The target was the sulfurtransferase-like selenium metabolism protein YedF from Heliorestis.

Target sequence: MKKTETMTLPESYTVGSEESITSVETDLVLHKSTIYFLKSDSIGQGSEELGKVLIKSFFYTLAEADQVPGTIILLNRAVLLACEESPVLESLLALEERGTQILSCGTCLDYYKMKEKVVSGKVSNMYTLVELLNSATKVVSL

Starting minibinder sequence: VLSEERFLRIVRRLVRRFAKKGMSRRRFERIARVMIRRAREDYSERVLREVIRRFEEALRRAQ

Structure prediction before any mutation:
């Protein structure tokens, strides 16, 4: 054995036995009806420097929370959060593992020329995003 | 969809962060599961095996 329990926080991970089951539920967008809707790569309208710190802290905390949203919608400048150089990429990937669907506006990605650099989640379109927002039970806009 | 080259660059960066203690083992294992699933869905079998190998080696070295 090698997943030796260390003296810290031992979390065993058995390579080769993870995610061996194809989950039909991963495509059920309406199963979790809470949506986090982000329009920028920073939080708040004060200091830009602080807003960038806050968005990192927010996503780190969210990815460790007991409950996670069913969907995160990234619009406008927020699409950069899902891309190759994003400071929150690790948090978004962790949220994906928890079951969160991450959707980035395709038109916005085209504008920023980042469509080929999306790492977390999938590219979506305005029809899908509007439908999701209209059917959501709760929308948290940041 | 990311090119194979960009996808593997991201994998290497994540492994490096874990090796330098930049993220917890629990967080790294979660990320590995997502990246392996993405490799399985979007890339060749060769890329999938390389991604699995890199994550397994990183976890083994951290013991």
């Amino acid at each position: 054995m090698k997943k030796t329990e260390t003296m810290t926080l031992p979390e065993s991970y058995t390579v080769g036995s993870e995610e061996s089951i194809t989950s039909v539920e991963t495509d059920l967008v309406l199963h979790k009806s809470t949506i986090y809707f982000l329009k920028s790569d920073s939080i708040g309208q004060g200091s830009e420097e602080l807003g960038k710190v806050l968005i990192k802290s927010f996503f780190y905390t969210l990815a460790e929370a007991d409950q996670v949203p069913g969907t995160i919608i990234l619009l406008n400048r927020a699409v950069l959060l899902a891309c190759e150089e994003s400071p929150v990429l690790e948090s978004l990937l962790a949220l994906e593992e928890r079951g969160t669907q991450i959707l980035s506006c395709g038109t916005c990605l085209d504008y920023y020329k980042m469509k080929e650099k999306v790492v977390s989640g999938k590219v979506s379109n305005m029809y899908t995003l509007v439908e999701l927002l209209n059917s959501a039970t709760k929308v948290v806009s940041l | 969809v990311l090119s194979e080259e960009r996808f593997l660059r991201i994998v290497r960066r994540l492994v490096r962060r874990f090796a330098k203690k930049g993220m917890s083992r629990r967080r790294f294992e979660r990320i590995a599961r997502v990246m392996i699933r993405r490799a399985r869905e979007d890339y060749s079998e060769r890329v999938l095996r390389e991604v699995i190998r890199r994550f397994e080696e990183a976890l083994r070295r951290a013991q």

Every structure here was modeled, so each effect on binding is a prediction and not a measurement.

The first variant, I10W, was strongly disfavored by the calculation relative to the starting design, which served as the baseline. Ile10, in the binder's first helix, had rested against Glu84 and Val119 of the target. With tryptophan there, the binder could not be placed reliably. A plausible inference was that a space suited to a compact, branched side chain had no room for an indole ring.

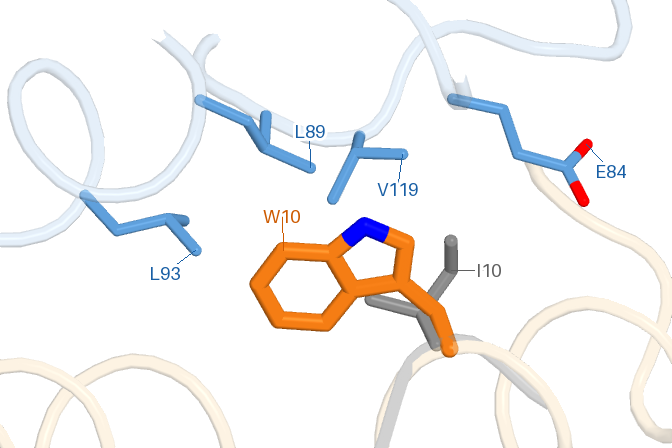
I10W overlaid on the baseline pose near target Glu84, Leu89, Leu93 and Val119, with the old side chain in gray, the new one in orange and target residues in blue. In every panel, a dashed line is a polar contact in that particular model; a bond that most other predictions lack is treated as absent in the text.

Combining L14K with R38F greatly reduced predicted binding. Binder Leu14, in the first helix, had lain against target Glu90. Binder Arg38, in the second, had formed a salt bridge with target Glu96 and a hydrogen bond to the backbone of Val119. Phenylalanine could supply neither polar interaction, and lysine brought charge to a formerly nonpolar position. No dependable complex emerged, and either mutation could have been responsible.

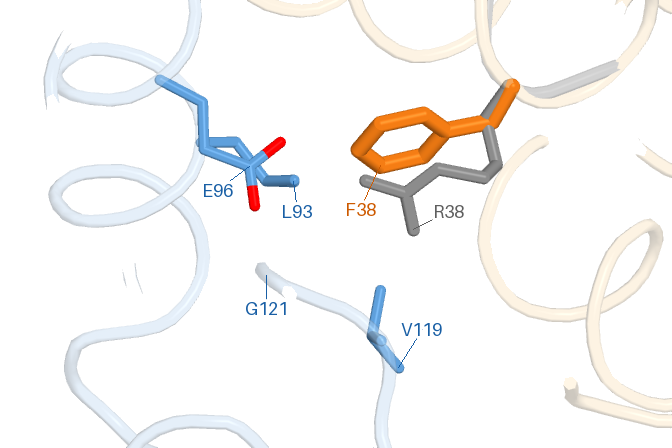
R38F overlaid on the baseline pose, with target Leu93, Glu96, Val119 and Gly121.

I31R made the binder far less likely to bind, by the model. Ile31, in the second helix, had nestled against target Glu90 and Leu93, whereas the arginine variant found no convincing placement. A nearby glutamate might seem to invite a positive charge, but the isoleucine was probably providing close nonpolar contact that a long, charged side chain could not reproduce.

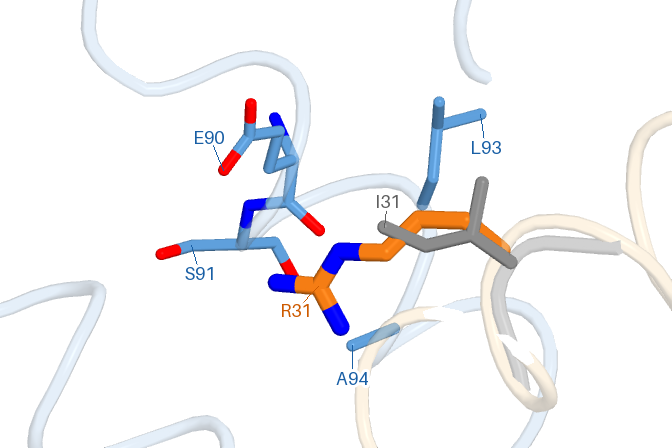
I31R overlaid on the baseline pose, with target Glu90, Ser91, Leu93 and Ala94.

The pair R25W and R30Q was predicted to weaken binding severely. Both lay in the binder's second helix, where Arg25 had made no lasting contact with the target. Arg30 had lain along target Glu97 and Arg98, forming a salt bridge with the former despite the like charge of the latter. Losing that bridge was one possible reason the binding mode became uncertain, although the new tryptophan could not be excluded.

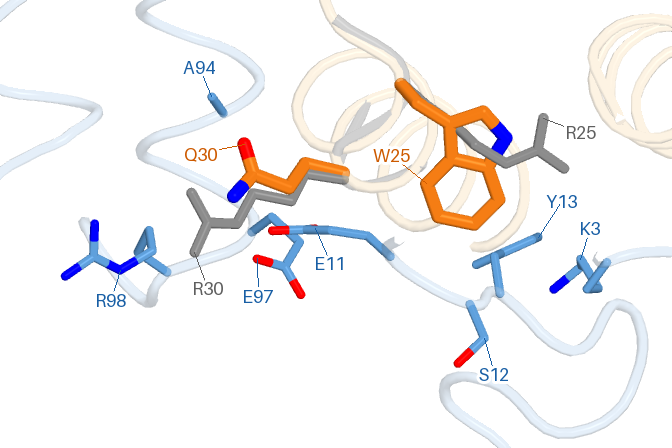
R30Q and R25W overlaid on the baseline pose, with target residues including Tyr13, Ala94, Glu97 and Arg98.

Predicted binding fell sharply with R33G and L59V. Binder Arg33, in the second helix, had touched target Tyr13 and paired its charge with Glu97, while binder Leu59, in the third helix, had also touched that tyrosine. Glycine removed the charged side chain, and both replacements generally suit helices less well than the originals. Lost contacts or a less stable fold might therefore have explained the absence of a well-defined complex.

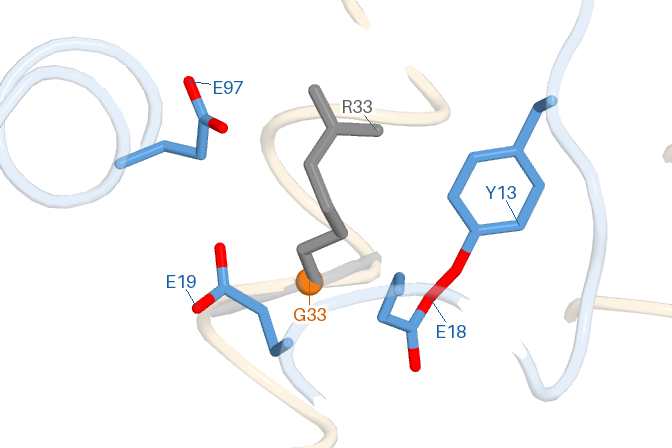
R33G overlaid on the baseline pose, with target Tyr13, Glu18, Glu19 and Glu97.

The calculation heavily disfavored R6L. Arg6, near the start of the binder's first helix, had formed a salt bridge with target Glu84 while leaning against Lys117. Leucine removed the closeness of like charges to that lysine, yet left the binder without a trustworthy placement. The attraction to Glu84, or the reach of the arginine, apparently mattered more than any repulsion.

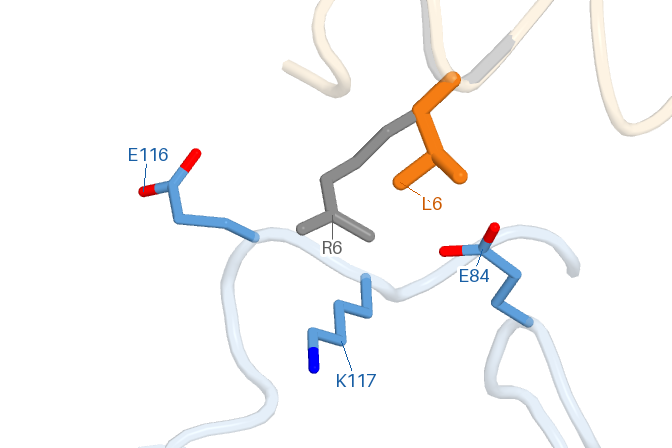
R6L overlaid on the baseline pose, with target Glu84, Glu116 and Lys117.

A variant carrying I31K and R37H was much less likely to bind, by the model. Binder Arg37, in the second helix, had no persistent target contact to lose, while Ile31 had met target Glu90 and Leu93. The complex could not be modeled with confidence. The earlier arginine result cast suspicion on the charge at position 31, but this pair alone could not establish the cause.

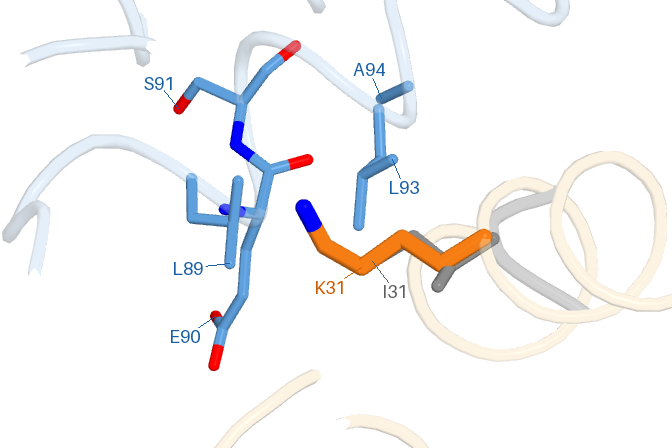
I31K overlaid on the baseline pose, with target residues including Glu90, Leu93 and Ala94.

R13N together with R30N sharply reduced predicted binding. Binder Arg13, in the first helix, had donated a hydrogen bond to the backbone of target Glu84 and formed a salt bridge with Glu85, while binder Arg30 had paired with target Glu97. Short, neutral asparagines could preserve neither salt bridge, and no credible arrangement was found. This variant shared the loss of Arg30 with the earlier glutamine variant, though neither tested that loss alone.

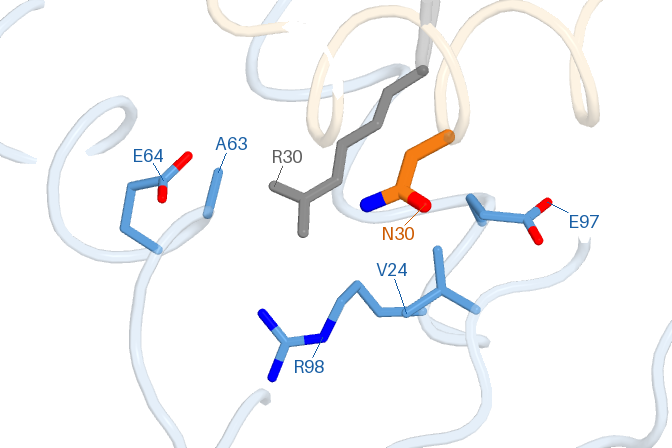
R30N shown with target residues including Glu64, Glu97 and Arg98.

On its own, I31K was predicted to weaken binding drastically. Replacing the isoleucine beside target Glu90 and Leu93 again left the binder's position unresolved, so R37H had not been needed for the earlier loss. Lysine and arginine now agreed in suggesting that this site tolerated long, positive side chains poorly, perhaps because it was too enclosed to keep a charge solvated.

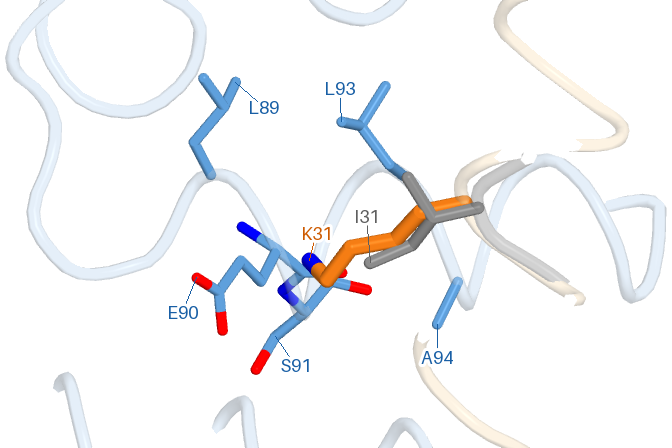
The lone I31K mutation overlaid on the baseline pose, with target Leu89, Glu90, Ser91, Leu93 and Ala94.

I52Y and L59F, both in the binder's third helix, were disfavored by the calculation. Ile52 had made no regular target contact, and the tyrosine replacing it reached target Met7 and Leu9. Meanwhile, Phe59 lost the contact that Leu59 had made with target Tyr13, and the binder moved somewhat. The new contacts evidently did not compensate for the other changes, and the starting design remained the baseline.

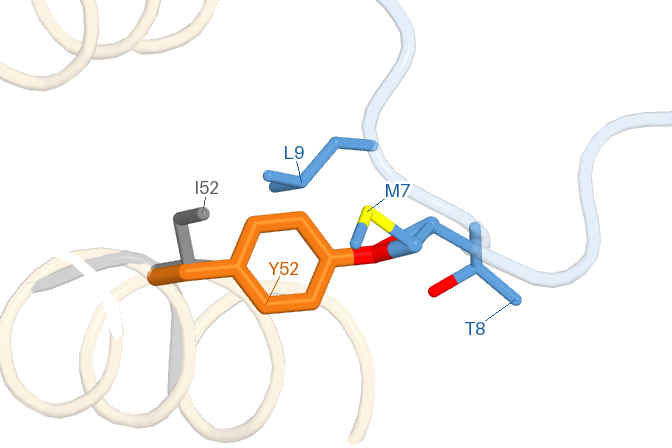
I52Y with target Met7, Thr8 and Leu9, the previous binder being superimposed on the new pose.

With R38K and S44G, predicted binding improved. Binder Lys38 retained both the salt bridge to target Glu96 and the hydrogen bond to the Val119 backbone, showing that lysine could serve in place of arginine. Binder position 44, in a loop, stayed out of the interface as either serine or glycine. The binder settled a little differently, but these contacts did not explain the gain or assign it to either mutation. Both were carried into the new baseline.

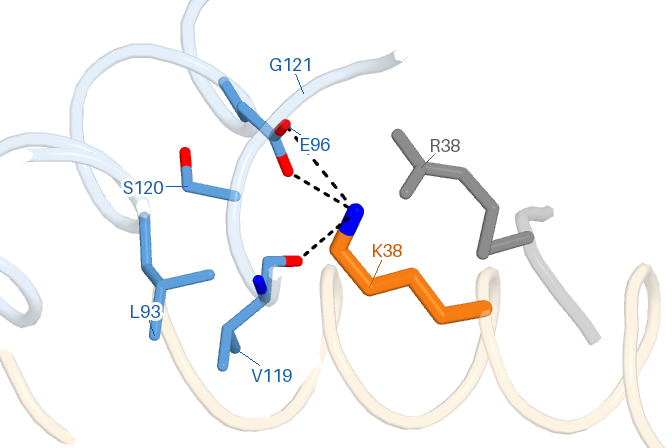
R38K shown with target Leu93, Glu96, Val119, Ser120 and Gly121.

F28A was favored by the calculation over that baseline. Neither phenylalanine nor alanine at this position in the binder's second helix made sustained contact with the target, so the contacts offered no explanation. Alanine suits helices, and removing a bulky ring might have let the binder's own helices fit together differently, but this was conjecture. Ala28 joined the baseline.

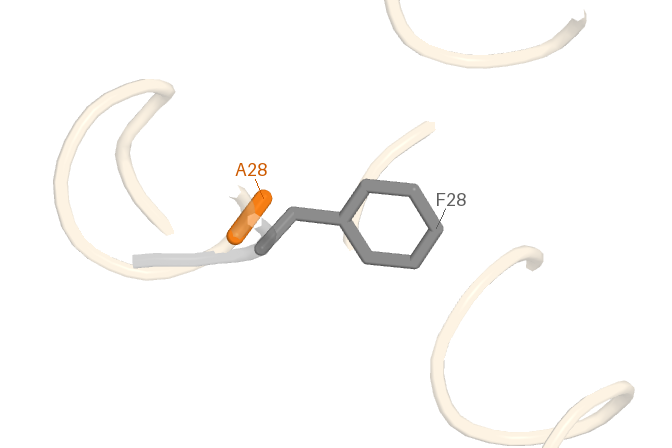
F28A, with no target residue near enough to be drawn.

The combination of L2A and Y43K left the binder far less likely to bind, by the model. Leu2, in the binder's N-terminal loop, had rested on target Lys117 and Val119, and alanine lost those contacts. Binder loop position 43 had no consistent target contact before or after. The binder adopted a different pose, possibly because a nonpolar anchor was gone, although an indirect effect of Lys43 was also possible.

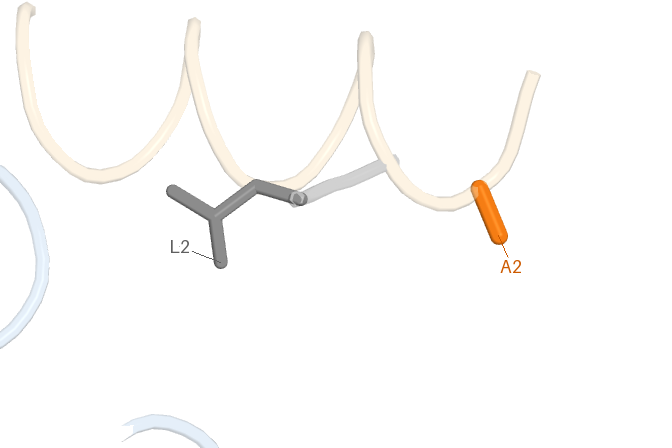
L2A with the previous binder superimposed on the new pose and no target residue close enough to show.

When L2A was paired with I52S, predicted binding was again greatly reduced. Binder Ala2 failed to hold target Lys117 and Val119, position 52 stayed clear of the target, and the binder sat in another arrangement. Similar losses with different companion mutations pointed toward Leu2. They did not isolate it, since serine in place of isoleucine could itself have unsettled the third helix.

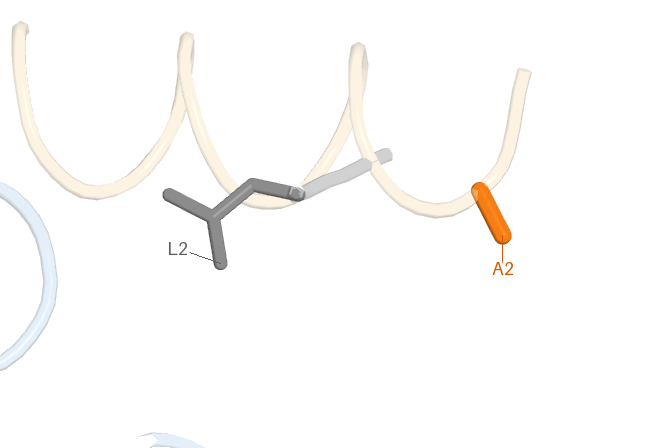
L2A from the variant with I52S, with the previous binder superimposed on the new pose and no target residue in range.

M23Y and R27F together were predicted to strengthen binding. At binder loop position 23, tyrosine kept methionine's contact with target Glu90. In the second helix, Arg27 had touched target Tyr60 and Ala94 and formed a salt bridge with Glu64. Phe27 gave up the bridge, kept the other contacts and added Glu90 and Ser91, suggesting that a flat, nonpolar ring suited this patch. As the binder adjusted, its Leu2 gained contact with target Val118, its Arg6 with Lys117 and its Arg30 with Ala94. The benefit could not be divided between the mutations, and both entered the baseline.

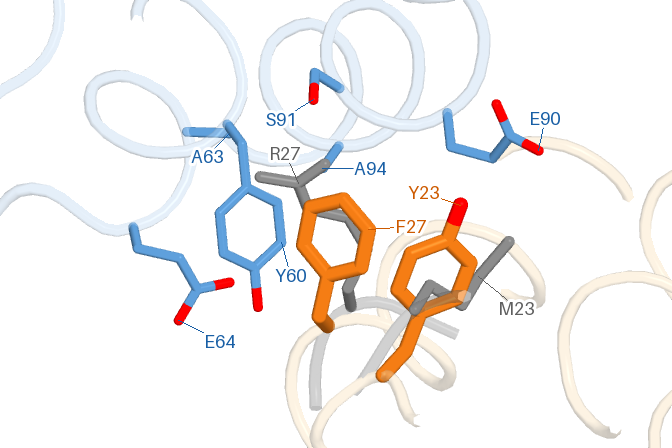
R27F and M23Y with target residues including Tyr60, Glu64, Glu90, Ser91 and Ala94, the previous binder being superimposed on the new pose.

R30K reduced predicted binding relative to the updated baseline. Binder Arg30 had formed salt bridges with target Asp27 and Glu97. Lysine still lay against Ala94, Glu97 and Arg98, but paired with Glu64 instead. Positive charge alone thus seemed insufficient, and arginine's broad guanidinium group probably spanned its acidic partners better. That reading also fitted the earlier glutamine and asparagine variants.

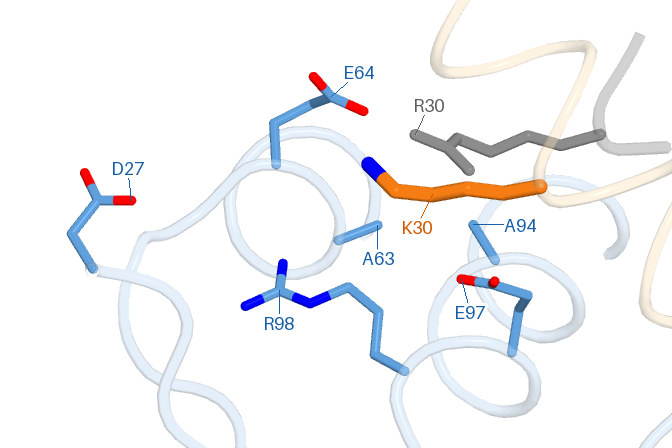
R30K shown with target residues including Asp27, Glu64, Glu97 and Arg98.

Predicted binding was essentially unchanged by R13T. In this baseline, binder Arg13 had retained its hydrogen bond to the backbone of target Glu84 but no longer paired with Glu85. Threonine lost the hydrogen bond and the binder moved a little, so that interaction appeared dispensable here. This hinted that R30N had mattered more than R13N in their shared variant, although the background differed. The baseline kept Arg13.

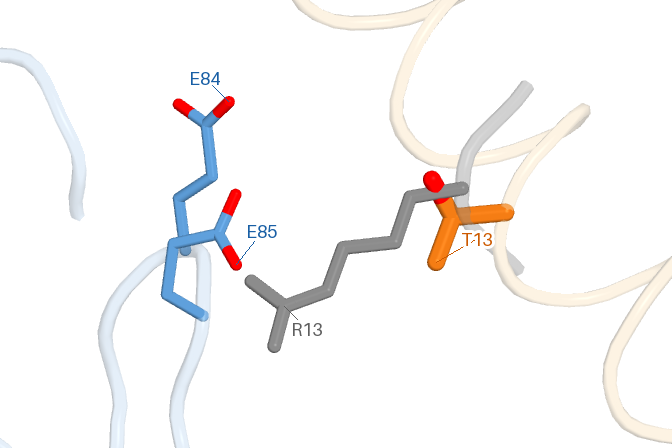
R13T shown with target Glu84 and Glu85.

L2A combined with R6S made binding less likely, by the model. Binder Leu2 had covered target Lys117, Val118 and Val119, whereas alanine only grazed Glu116. Binder Ser6 merely brushed target Glu84, losing arginine's salt bridge and its contact with Lys117, and the binder shifted. Both shortened side chains seemed to loosen the hold on this edge of the site, in keeping with earlier variants at these positions. Neither mutation was retained.

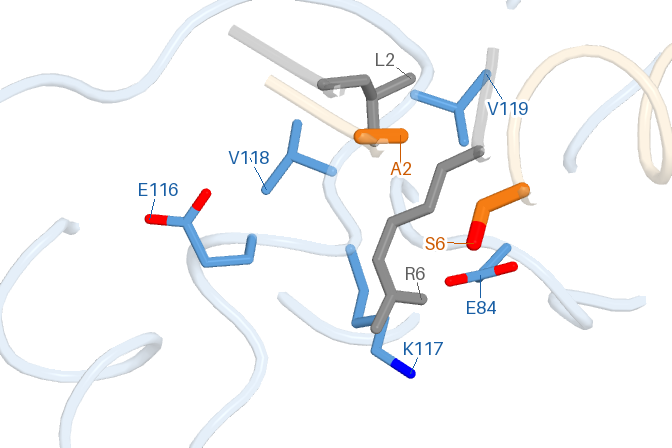
L2A and R6S shown with target Glu84, Glu116, Lys117, Val118 and Val119.

The best design overall carried M23Y, R27F, F28A, R38K and S44G. It was strongly favored over the starting design by the calculation, and its interface was modeled with confidence.

Final sequence: VLSEERFLRIVRRLVRRFAKKGYSRRFAERIARVMIRKAREDYGERVLREVIRRFEEALRRAQ

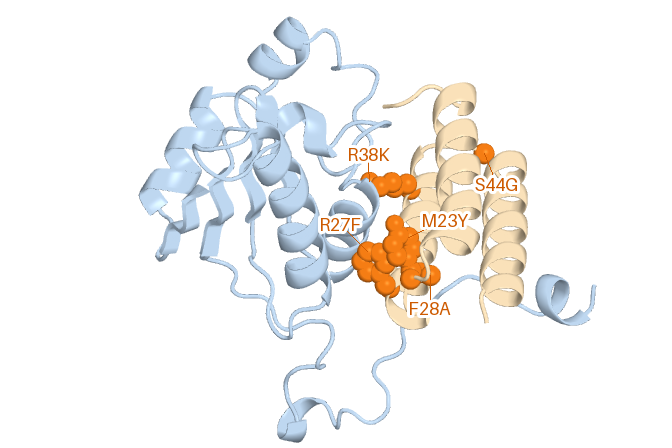
The final complex, with the target in pale blue, the binder in pale orange and the side chains that differ from the start as orange spheres.

Against this target, the predictions favored a nonpolar center bordered by positive side chains. In the center, binder Leu14, Ile31, Val34 and Met35 gathered around target Leu93, with Ile10 against Glu84 and Val119 and Leu2 along Lys117 to Val119. The aromatic pair of binder Tyr23 and Phe27 was favored at target Glu90, with Phe27 also covering Tyr60, Ser91 and Ala94.

Around that center, the predictions favored arginine at binder position 6 for target Glu84 and at position 30 for Asp27 and Glu97. Binder Lys38 served target Glu96 and the Val119 backbone. Binder Arg9, Arg17 and Arg33 added salt bridges to target Glu84, Glu90 and Glu97, respectively, though their individual value was not established, while Arg13 appeared replaceable.

The clearest changes to avoid, according to the predictions, were tryptophan at binder position 10, a positive charge at 31, leucine at 6 and even the conservative lysine at 30. Shortening Leu2 was also disfavored in every combination tried, so the calculations supported keeping a substantial nonpolar side chain there.